# Fitting a minibinder to a prolyl isomerase

Our target is a peptidyl-prolyl cis-trans isomerase from Sphingobacterium: MASTKYLKKIKDLAERNLKDGIAFLAENAKRDTVIVTSSGVQYEILKEGSGEIPTAKAKVLCHYKGTLLDGTVFDSSYKRRKPEAFLVRELIRGWQEVLVMMPVGSHWKIYIPSHLAYGFESLTESSGGNCTLIFEMELKAIL

We start from this 63-residue minibinder: MEIIKYVVLRPDYYIVHLYDNDDEPRAAEVGRDDDGNLEVVPSSNVSEADAAEIIRLFEEVLQ

Co-folded model of the target and the binder:
């Protein structure tokens, strides 16, 4: 009983989250500092790096913070107090697309529609799926 | 405590959805330490006892 009600609530939130994400990205795209890619990922350069740009096969070292549209932090390397290493090919599609454009030393803000992120998966006990994600990402190194 | 499902954020890093011992829905971040052992990330605001139970249950789910 309780688990069925909870799971239904999470599914109902996914529909709202999708609509909210579409609306947010449409409005965000009007901002002069935001670049929209052909896939629908949006980004904003906070600091332009001058280093090498990763390939799709690279291993990278990043600091990052990921939030939902309401500001809820669902993942942060800053909370764990050290940058994290990733194989680019193992990351969500939105990260893969951004990293191959991103010089080492860059600090970008990235806006990822849910289908290029985690899709229907709920990232907290109460968010629901279809969340548009906001990341601040520092590309520290190619390893 | 009962694991509902998990989300793979990336290799060896998970969001584990569960009902806690009070039947309240919770989500915990689970990663691996330097030795490769599963651990609940300290920022998950989970007691040591709950963390140990989550890891025990989640290891069974992964097998």
């Amino acid at each position: 009983m309780a688990s069925t009600k909870y799971l239904k609530k999470i599914k109902d939130l996914a529909e709202r989250n999708l609509k909210d994400g579409i609306a947010f990205l449409a409005e965000n795209a009007k901002r002069d500092t935001v670049i929209v890619t052909s896939s629908g990922v949006q980004y904003e350069i906070l600091k332009e790096g001058s280093g090498e740009i990763p390939t799709a096969k690279a291993k990278v070292l990043c600091h990052y913070k990921g939030t939902l549209l309401d500001g809820t932090v669902f993942d942060s390397s800053y909370k764990r107090r050290k940058p994290e290493a990733f194989l680019v090919r193992e990351l969500i599609r939105g990260w893969q697309e951004v990293l191959v454009m991103m010089p080492v030393g860059s600090h970008w803000k990235i806006y990822i529609p849910s289908h290029l992120a985690y899709g229907f998966e709920s990232l907290t006990e109460s968010s629901g799926g279809n969340c548009t994600l906001i990341f601040e990402m520092e590309l520290k190194a190619i390893l | 405590m009962e694991i509902i499902k998990y989300v793979v954020l990336r290799p060896d890093y998970y969001i584990v959805h569960l009902y806690d011992n009070d039947d309240e829905p919770r989500a915990a971040e689970v990663g691996r330490d330097d030795d490769g052992n599963l651990e609940v990330v300290p920022s998950s605001n989970v007691s040591e006892a709950d963390a140990a139970e989550i890891i025990r249950l989640f290891e069974e789910v992964l097998q």

Let's begin with the site. The target offers a charged patch of D75, R80 and E84, with aromatic Y64 and F86 nearby, a loop running through Y118 to E125, and Y6 on a helix near its N terminus. The binder meets these with three strands and adjoining loops.

Every structure and binding effect here is computed, and none has been tested experimentally. We build each design on the running best and compare the two, beginning with the starting sequence.

## The first strand and the flanks

Our first design is L9H/V41L. The binder's L9 rests against target D75 and Y118, with a backbone hydrogen bond to Y118, while its loop residue V41 touches target R80. What L9H/V41L produces is much weaker predicted binding. No reliable placement emerges for the binder. Polar histidine may be a poor substitute for leucine, but either mutation could be responsible.

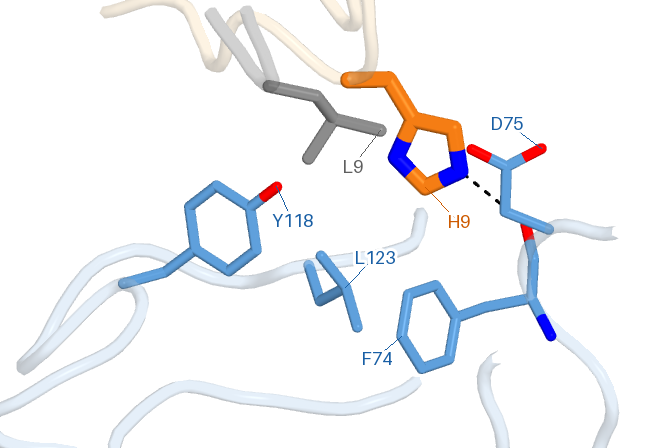
L9H is shown with the old side chain gray, the new one orange, and target F74, D75, Y118 and L123 blue. Each close-up shows one of several predicted models, with close polar atoms joined by dashes; the description keeps to bonds found in a majority of the models.

Next comes Y19F/E29N. On the binder's second strand, Y19 touches target S3 and Y6; on its third, E29 sits near the similarly negative target D75. This design brings a large gain in predicted affinity and becomes the running best. F19 keeps both contacts, and N29 hydrogen-bonds to the backbone of target F74. Binder Y13 now touches and hydrogen-bonds to target D75, and binder I15 meets target L123. Relief of charge repulsion is a plausible reason, though we cannot separate the two mutations.

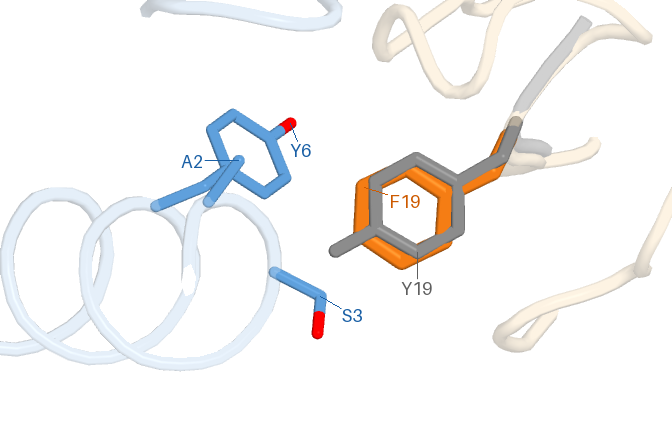
Y19F appears beside target A2, S3 and Y6.

Carrying both forward, we turn to V7S/L9F on the first strand, where V7 leans on target E121 and L9 on target D75 and Y118. The predicted change in binding is a large decrease. The complex is too uncertain to read contacts from. Serine offers less nonpolar surface and phenylalanine needs more room, so either might spoil the fit.

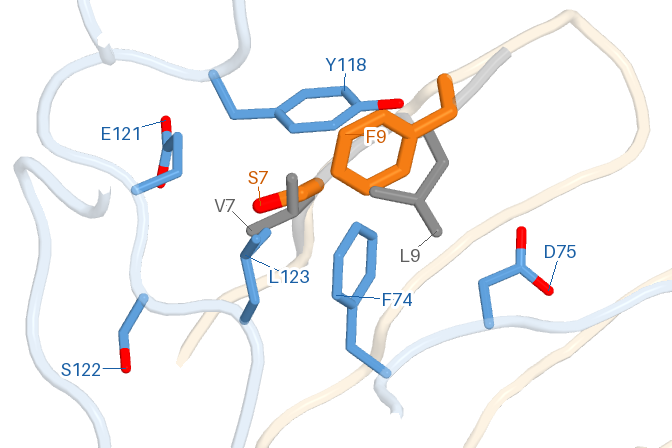
V7S/L9F is laid onto the earlier pose, near target D75, Y118 and E121.

In Y13L/F19D, we replace two aromatics: Y13, which touches and hydrogen-bonds to target D75 and R80, and F19, which lies against target S3 and Y6. Introduce this pair and what you get is a steep decline in predicted binding. The binder's position is unresolved. Leucine cannot make tyrosine's side-chain hydrogen bonds, and aspartate is probably a poor partner for the target's Y6 ring.

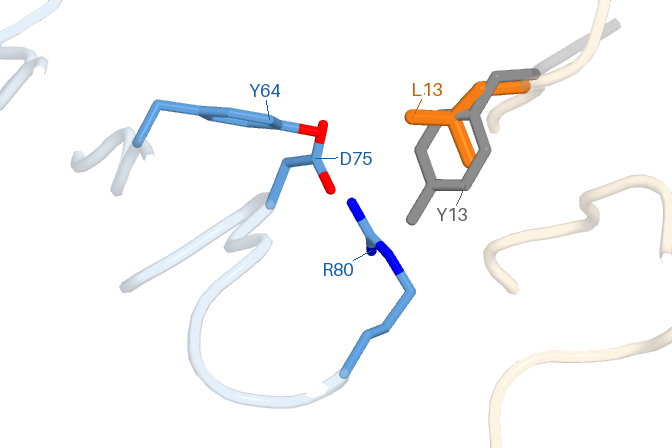
Y13L is overlaid on the earlier pose with target Y64, D75 and R80.

Now take K5M/R10M. Binder K5 forms a salt bridge with target E121. Binder R10 bridges to target D75 and E84, hydrogen-bonds to Y64 and touches F86, with positive R80 close by. Think of K5M/R10M as a major downgrade to predicted binding. We get no dependable complex. Methionine keeps a long chain but has no charge, so losing the salt bridges is a likely cause.

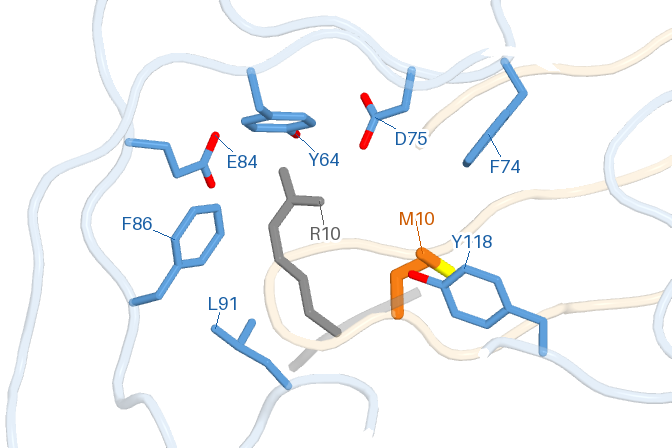
R10M is placed on the earlier pose among target Y64, D75, E84 and F86.

With I4Y/L9Y, we change I4, which only grazes target Y6 and L7, and L9, beside target D75 and Y118. What this produces is much weaker modelled binding. Y4 reaches target L7, and Y9 keeps leucine's contacts while adding target F74 and a hydrogen bond to D75. However, binder Y13 loses its hold on D75 and its hydrogen bond to R80. The larger ring may win its contacts at a neighbour's expense.

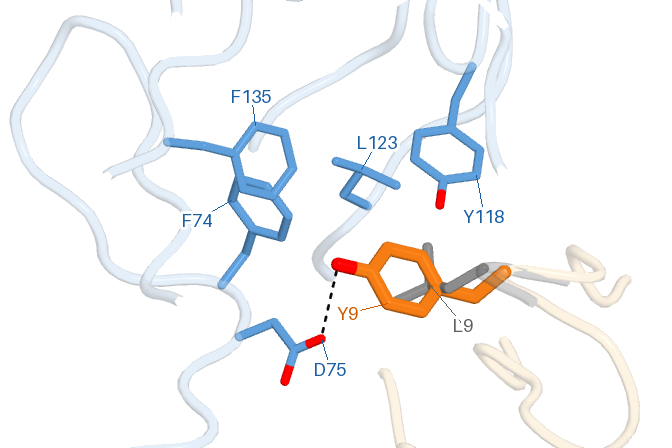
L9Y is drawn with target F74, D75, Y118 and F135.

R10L/P25I alters the arginine bridging target D75 and E84, along with a third-strand proline resting on target Y6. This design takes a heavy loss in predicted affinity. No clear binding arrangement appears. Leucine might suit target F86 but cannot pair with the acids, and removing proline's backbone constraint may add to the cost.

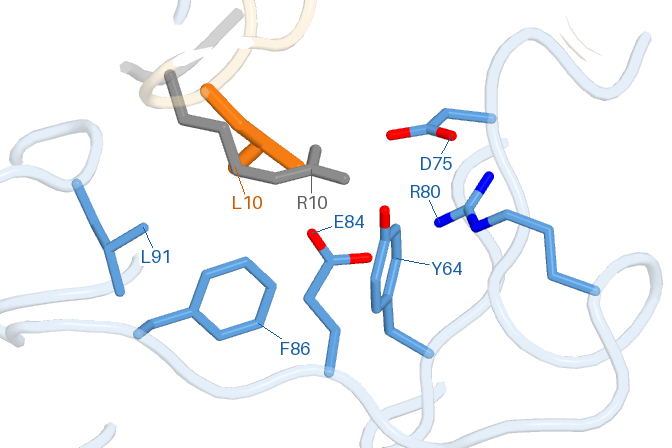
R10L is superimposed on the earlier pose near target D75, E84 and F86.

R10A/V41A shortens that same arginine and V41, which in the running best only brushes target R80. The computed change in binding is a sharp decrease. We cannot place the binder with confidence. Since V41 makes so little contact, the missing arginine network is the likelier explanation, although this pair does not isolate it.

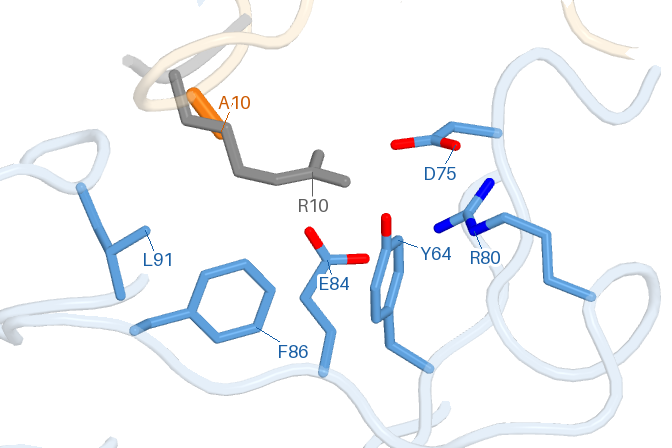
R10A is set on the earlier pose beside target Y64, D75, R80 and E84.

Consider K5E/A27Q. Binder K5 pairs with target E121, and binder A27 nestles against T124 and E125 in the same target loop. Introduce these mutations and you get a large decline in expected binding. How the chains meet is left uncertain. Glutamate would turn an attraction to E121 into repulsion, while glutamine may be too long for alanine's space.

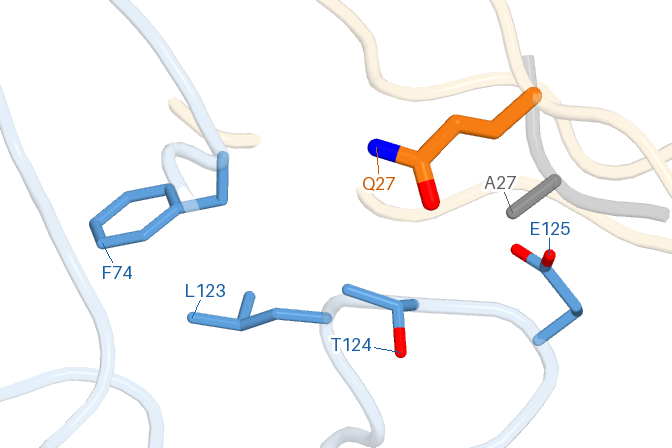
A27Q is shown with target F74, L123, T124 and E125.

## Around the target's D75 and R80

L9F/N29W puts rings in place of L9, which contacts target D75 and Y118, and N29, which hydrogen-bonds to the target's F74 backbone. Think of it as a substantial downgrade to modelled binding. Both rings touch F74 and D75, and F9 keeps its links to Y118. But N29's hydrogen bond disappears, as do binder Y13's packing against target R80 and a salt bridge from binder D34 to target K82. Two bulky groups may be crowding one patch.

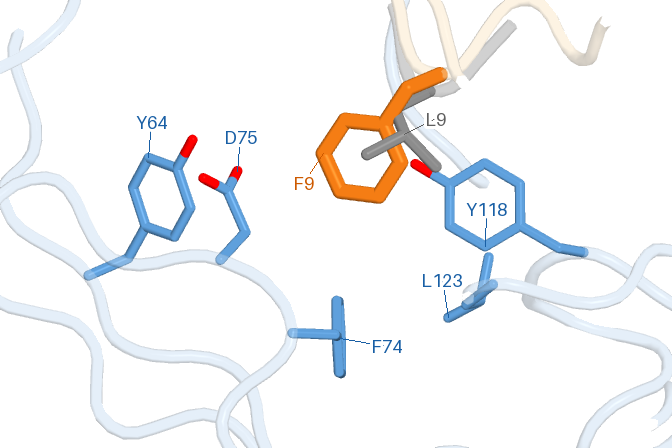
L9F appears among target Y64, F74, D75 and Y118.

Next is Y13R/V41D. Binder Y13 touches and hydrogen-bonds to target D75 and R80, while binder V41 scarcely reaches R80. This design gives a gain in predicted affinity and becomes the running best. D41 lies against R80 and forms a salt bridge, and R13 touches R80 despite their like charges. Elsewhere, binder R10 reaches target L91, binder A27 adds a backbone hydrogen bond to target E125, and binder N29 hydrogen-bonds to target D75. The new salt bridge may help seat the binder, but the credit belongs to the pair.

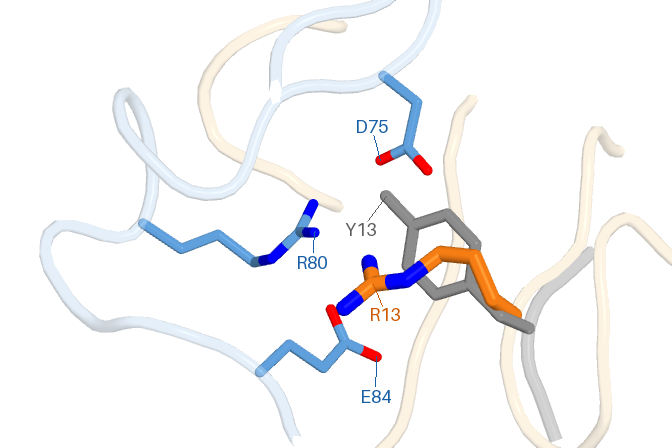
Y13R is drawn beside target D75, R80 and E84.

From there we make N29V/D41W, replacing the binder's hydrogen-bonding partner for target F74 and D75 and its salt-bridge partner for target R80. What this produces is far weaker predicted binding. V29 has no lasting target contact, and W41 touches R80 without a salt bridge. Binder R13 trades its packing against R80 for a bridge to target E84, while binder L9 and R10 lose target D75 and L91, respectively. Nonpolar surface seems a poor replacement for these polar links.

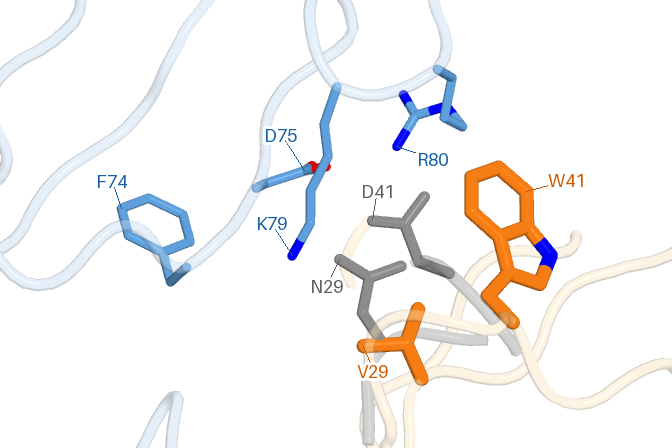
N29V/D41W is shown with target F74, D75, K79 and R80.

R13D/N29K reverses the charge beside target R80 and puts lysine where N29 bonds to target F74 and D75. The predicted change in binding is a large decrease. K29 does bridge to D75, but it also sits near positive R80, and D13 lies near the target's negative D75 and E84. Binder L9, R10 and D41 lose their packing against target D75, L91 and R80, respectively. In this mixed patch, the added repulsions probably outweigh the attraction.

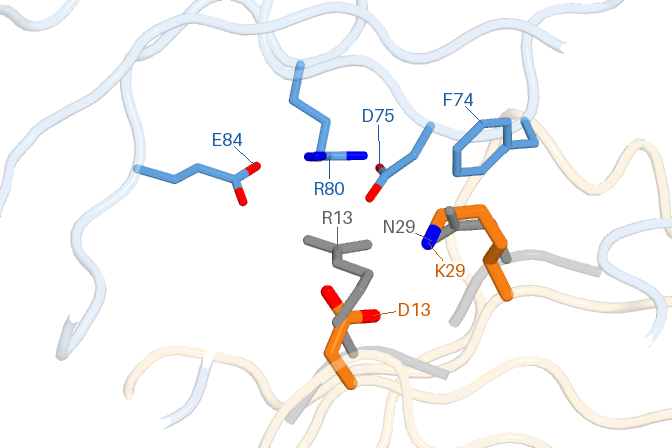
R13D/N29K appears with target F74, D75, R80 and E84.

L9K/R10K substitutes lysine for both the leucine against target D75 and Y118 and the arginine bridging target D75 and E84. Introduce them and you get a steep decline in computed binding. Both lysines bridge to D75, but K10 misses E84, which binder R13 picks up, and binder N29 loses its hydrogen bonds. Positive charge alone seems insufficient; arginine's broad, forked tip may be what lets one residue span both acids.

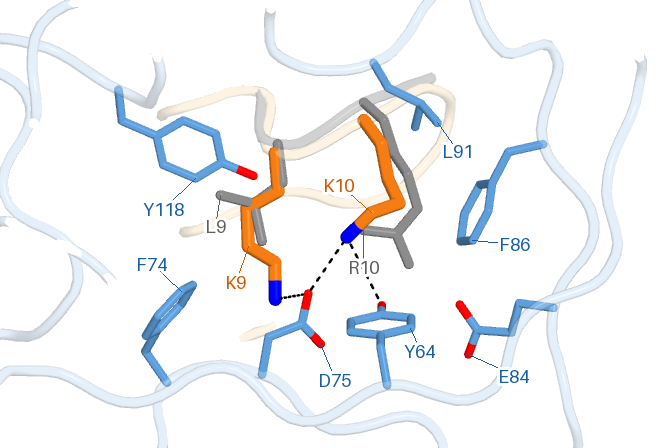
L9K/R10K is drawn among target Y64, D75, E84, F86 and Y118.

## The target's Y118 loop and N-terminal helix

In L9V/F19D, we shorten the leucine touching target D75 and Y118 and replace the ring resting on target Y6. Think of this as a severe downgrade to predicted binding. V9 retains only its packing against Y118, and D19 merely skims target M1 and A2. The binder also loses R10's contact with target L91 and the hydrogen bonds from A27 to target E125 and N29 to target D75. Reduced nonpolar contact at two separate spots may loosen the whole interface.

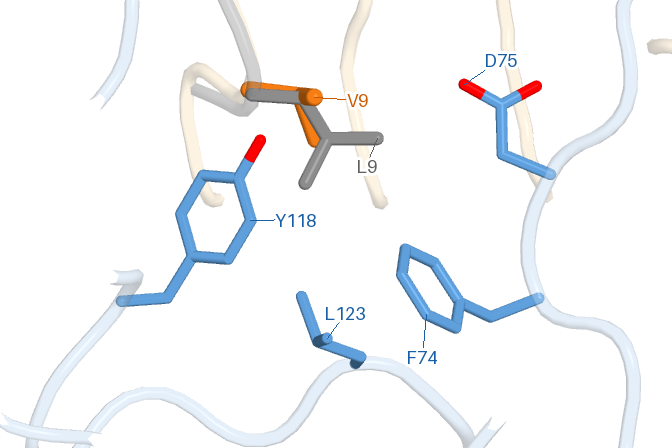
L9V is shown beside target F74, D75, Y118 and L123.

R26P/A27G changes neighbours on the third strand. R26 hardly meets target E125, whereas A27 touches target T124 and E125 and makes a backbone hydrogen bond to the latter. This design suffers a large loss in predicted affinity. No trustworthy bound structure results. Proline lacks a backbone hydrogen-bond donor and glycine adds flexibility, so the strand itself may be disrupted.

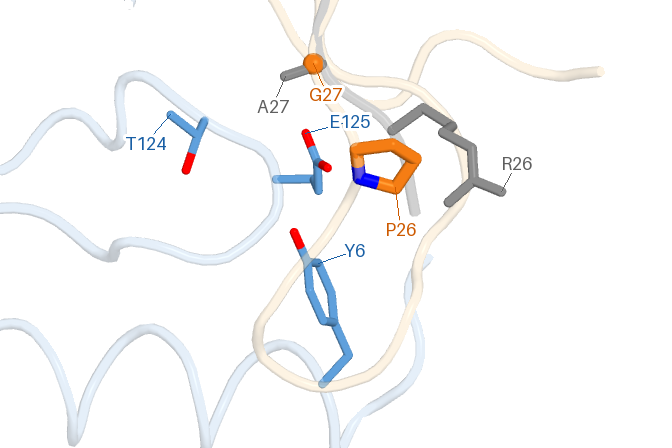
R26P/A27G is laid onto the earlier pose with target Y6, T124 and E125.

I15Q/P25V replaces the isoleucine against target L123 and the proline against target Y6. The expected change in binding is a sharp decrease. The binder's orientation is uncertain, so contacts cannot tell us why. Polar glutamine may suit L123 poorly, or valine may fail to reproduce proline's shape.

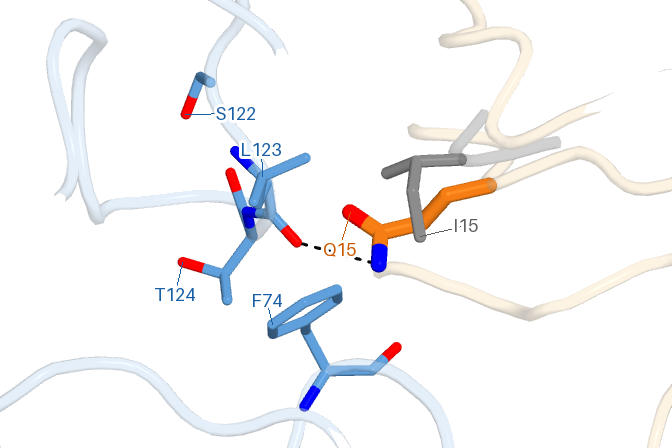
I15Q appears near target F74, S122, L123 and T124.

## The whole interface

The best design overall carries Y13R/Y19F/E29N/V41D. Its interface is confidently modelled, and its predicted binding is far better than that of the start.

Here is its sequence: MEIIKYVVLRPDRYIVHLFDNDDEPRAANVGRDDDGNLEVDPSSNVSEADAAEIIRLFEEVLQ

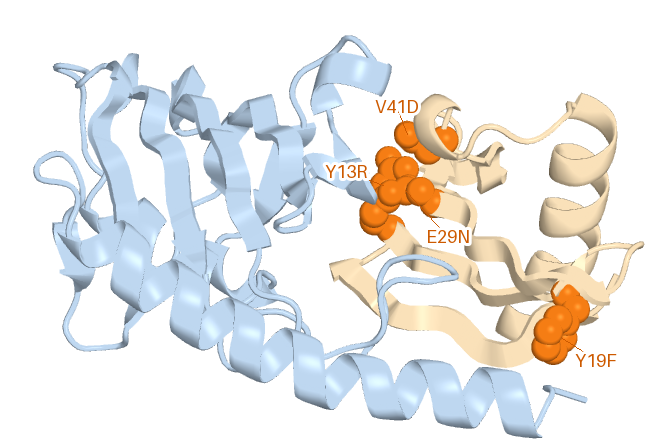
The final complex shows the target in pale blue and the binder in pale orange, with side chains that differ from the start as orange spheres.

So what does this target want? Our mutations all come in pairs, so preferences at single positions are inferences. On the binder's first strand, the predictions favor leucine at 9 against target D75 and Y118, arginine at 10 spanning target D75 and E84, and K5 and V7 beside target E121.

Around the charged patch, they favor a neutral hydrogen-bonding side chain at binder position 29, and an acid at 41 facing target R80, together with arginine at 13. Elsewhere they favor nonpolar contacts: binder I15 against target L123, binder F19 and P25 against target Y6, and the binder's small A27 against target T124 and E125.

They argue against replacing R10, even with lysine, making position 9 aromatic, shorter or charged, putting aspartate at 19, or adding strand-breaking residues at 26 and 27. And before you add a charge, look at all its neighbours, because on this surface a salt bridge can come with a repulsion next door.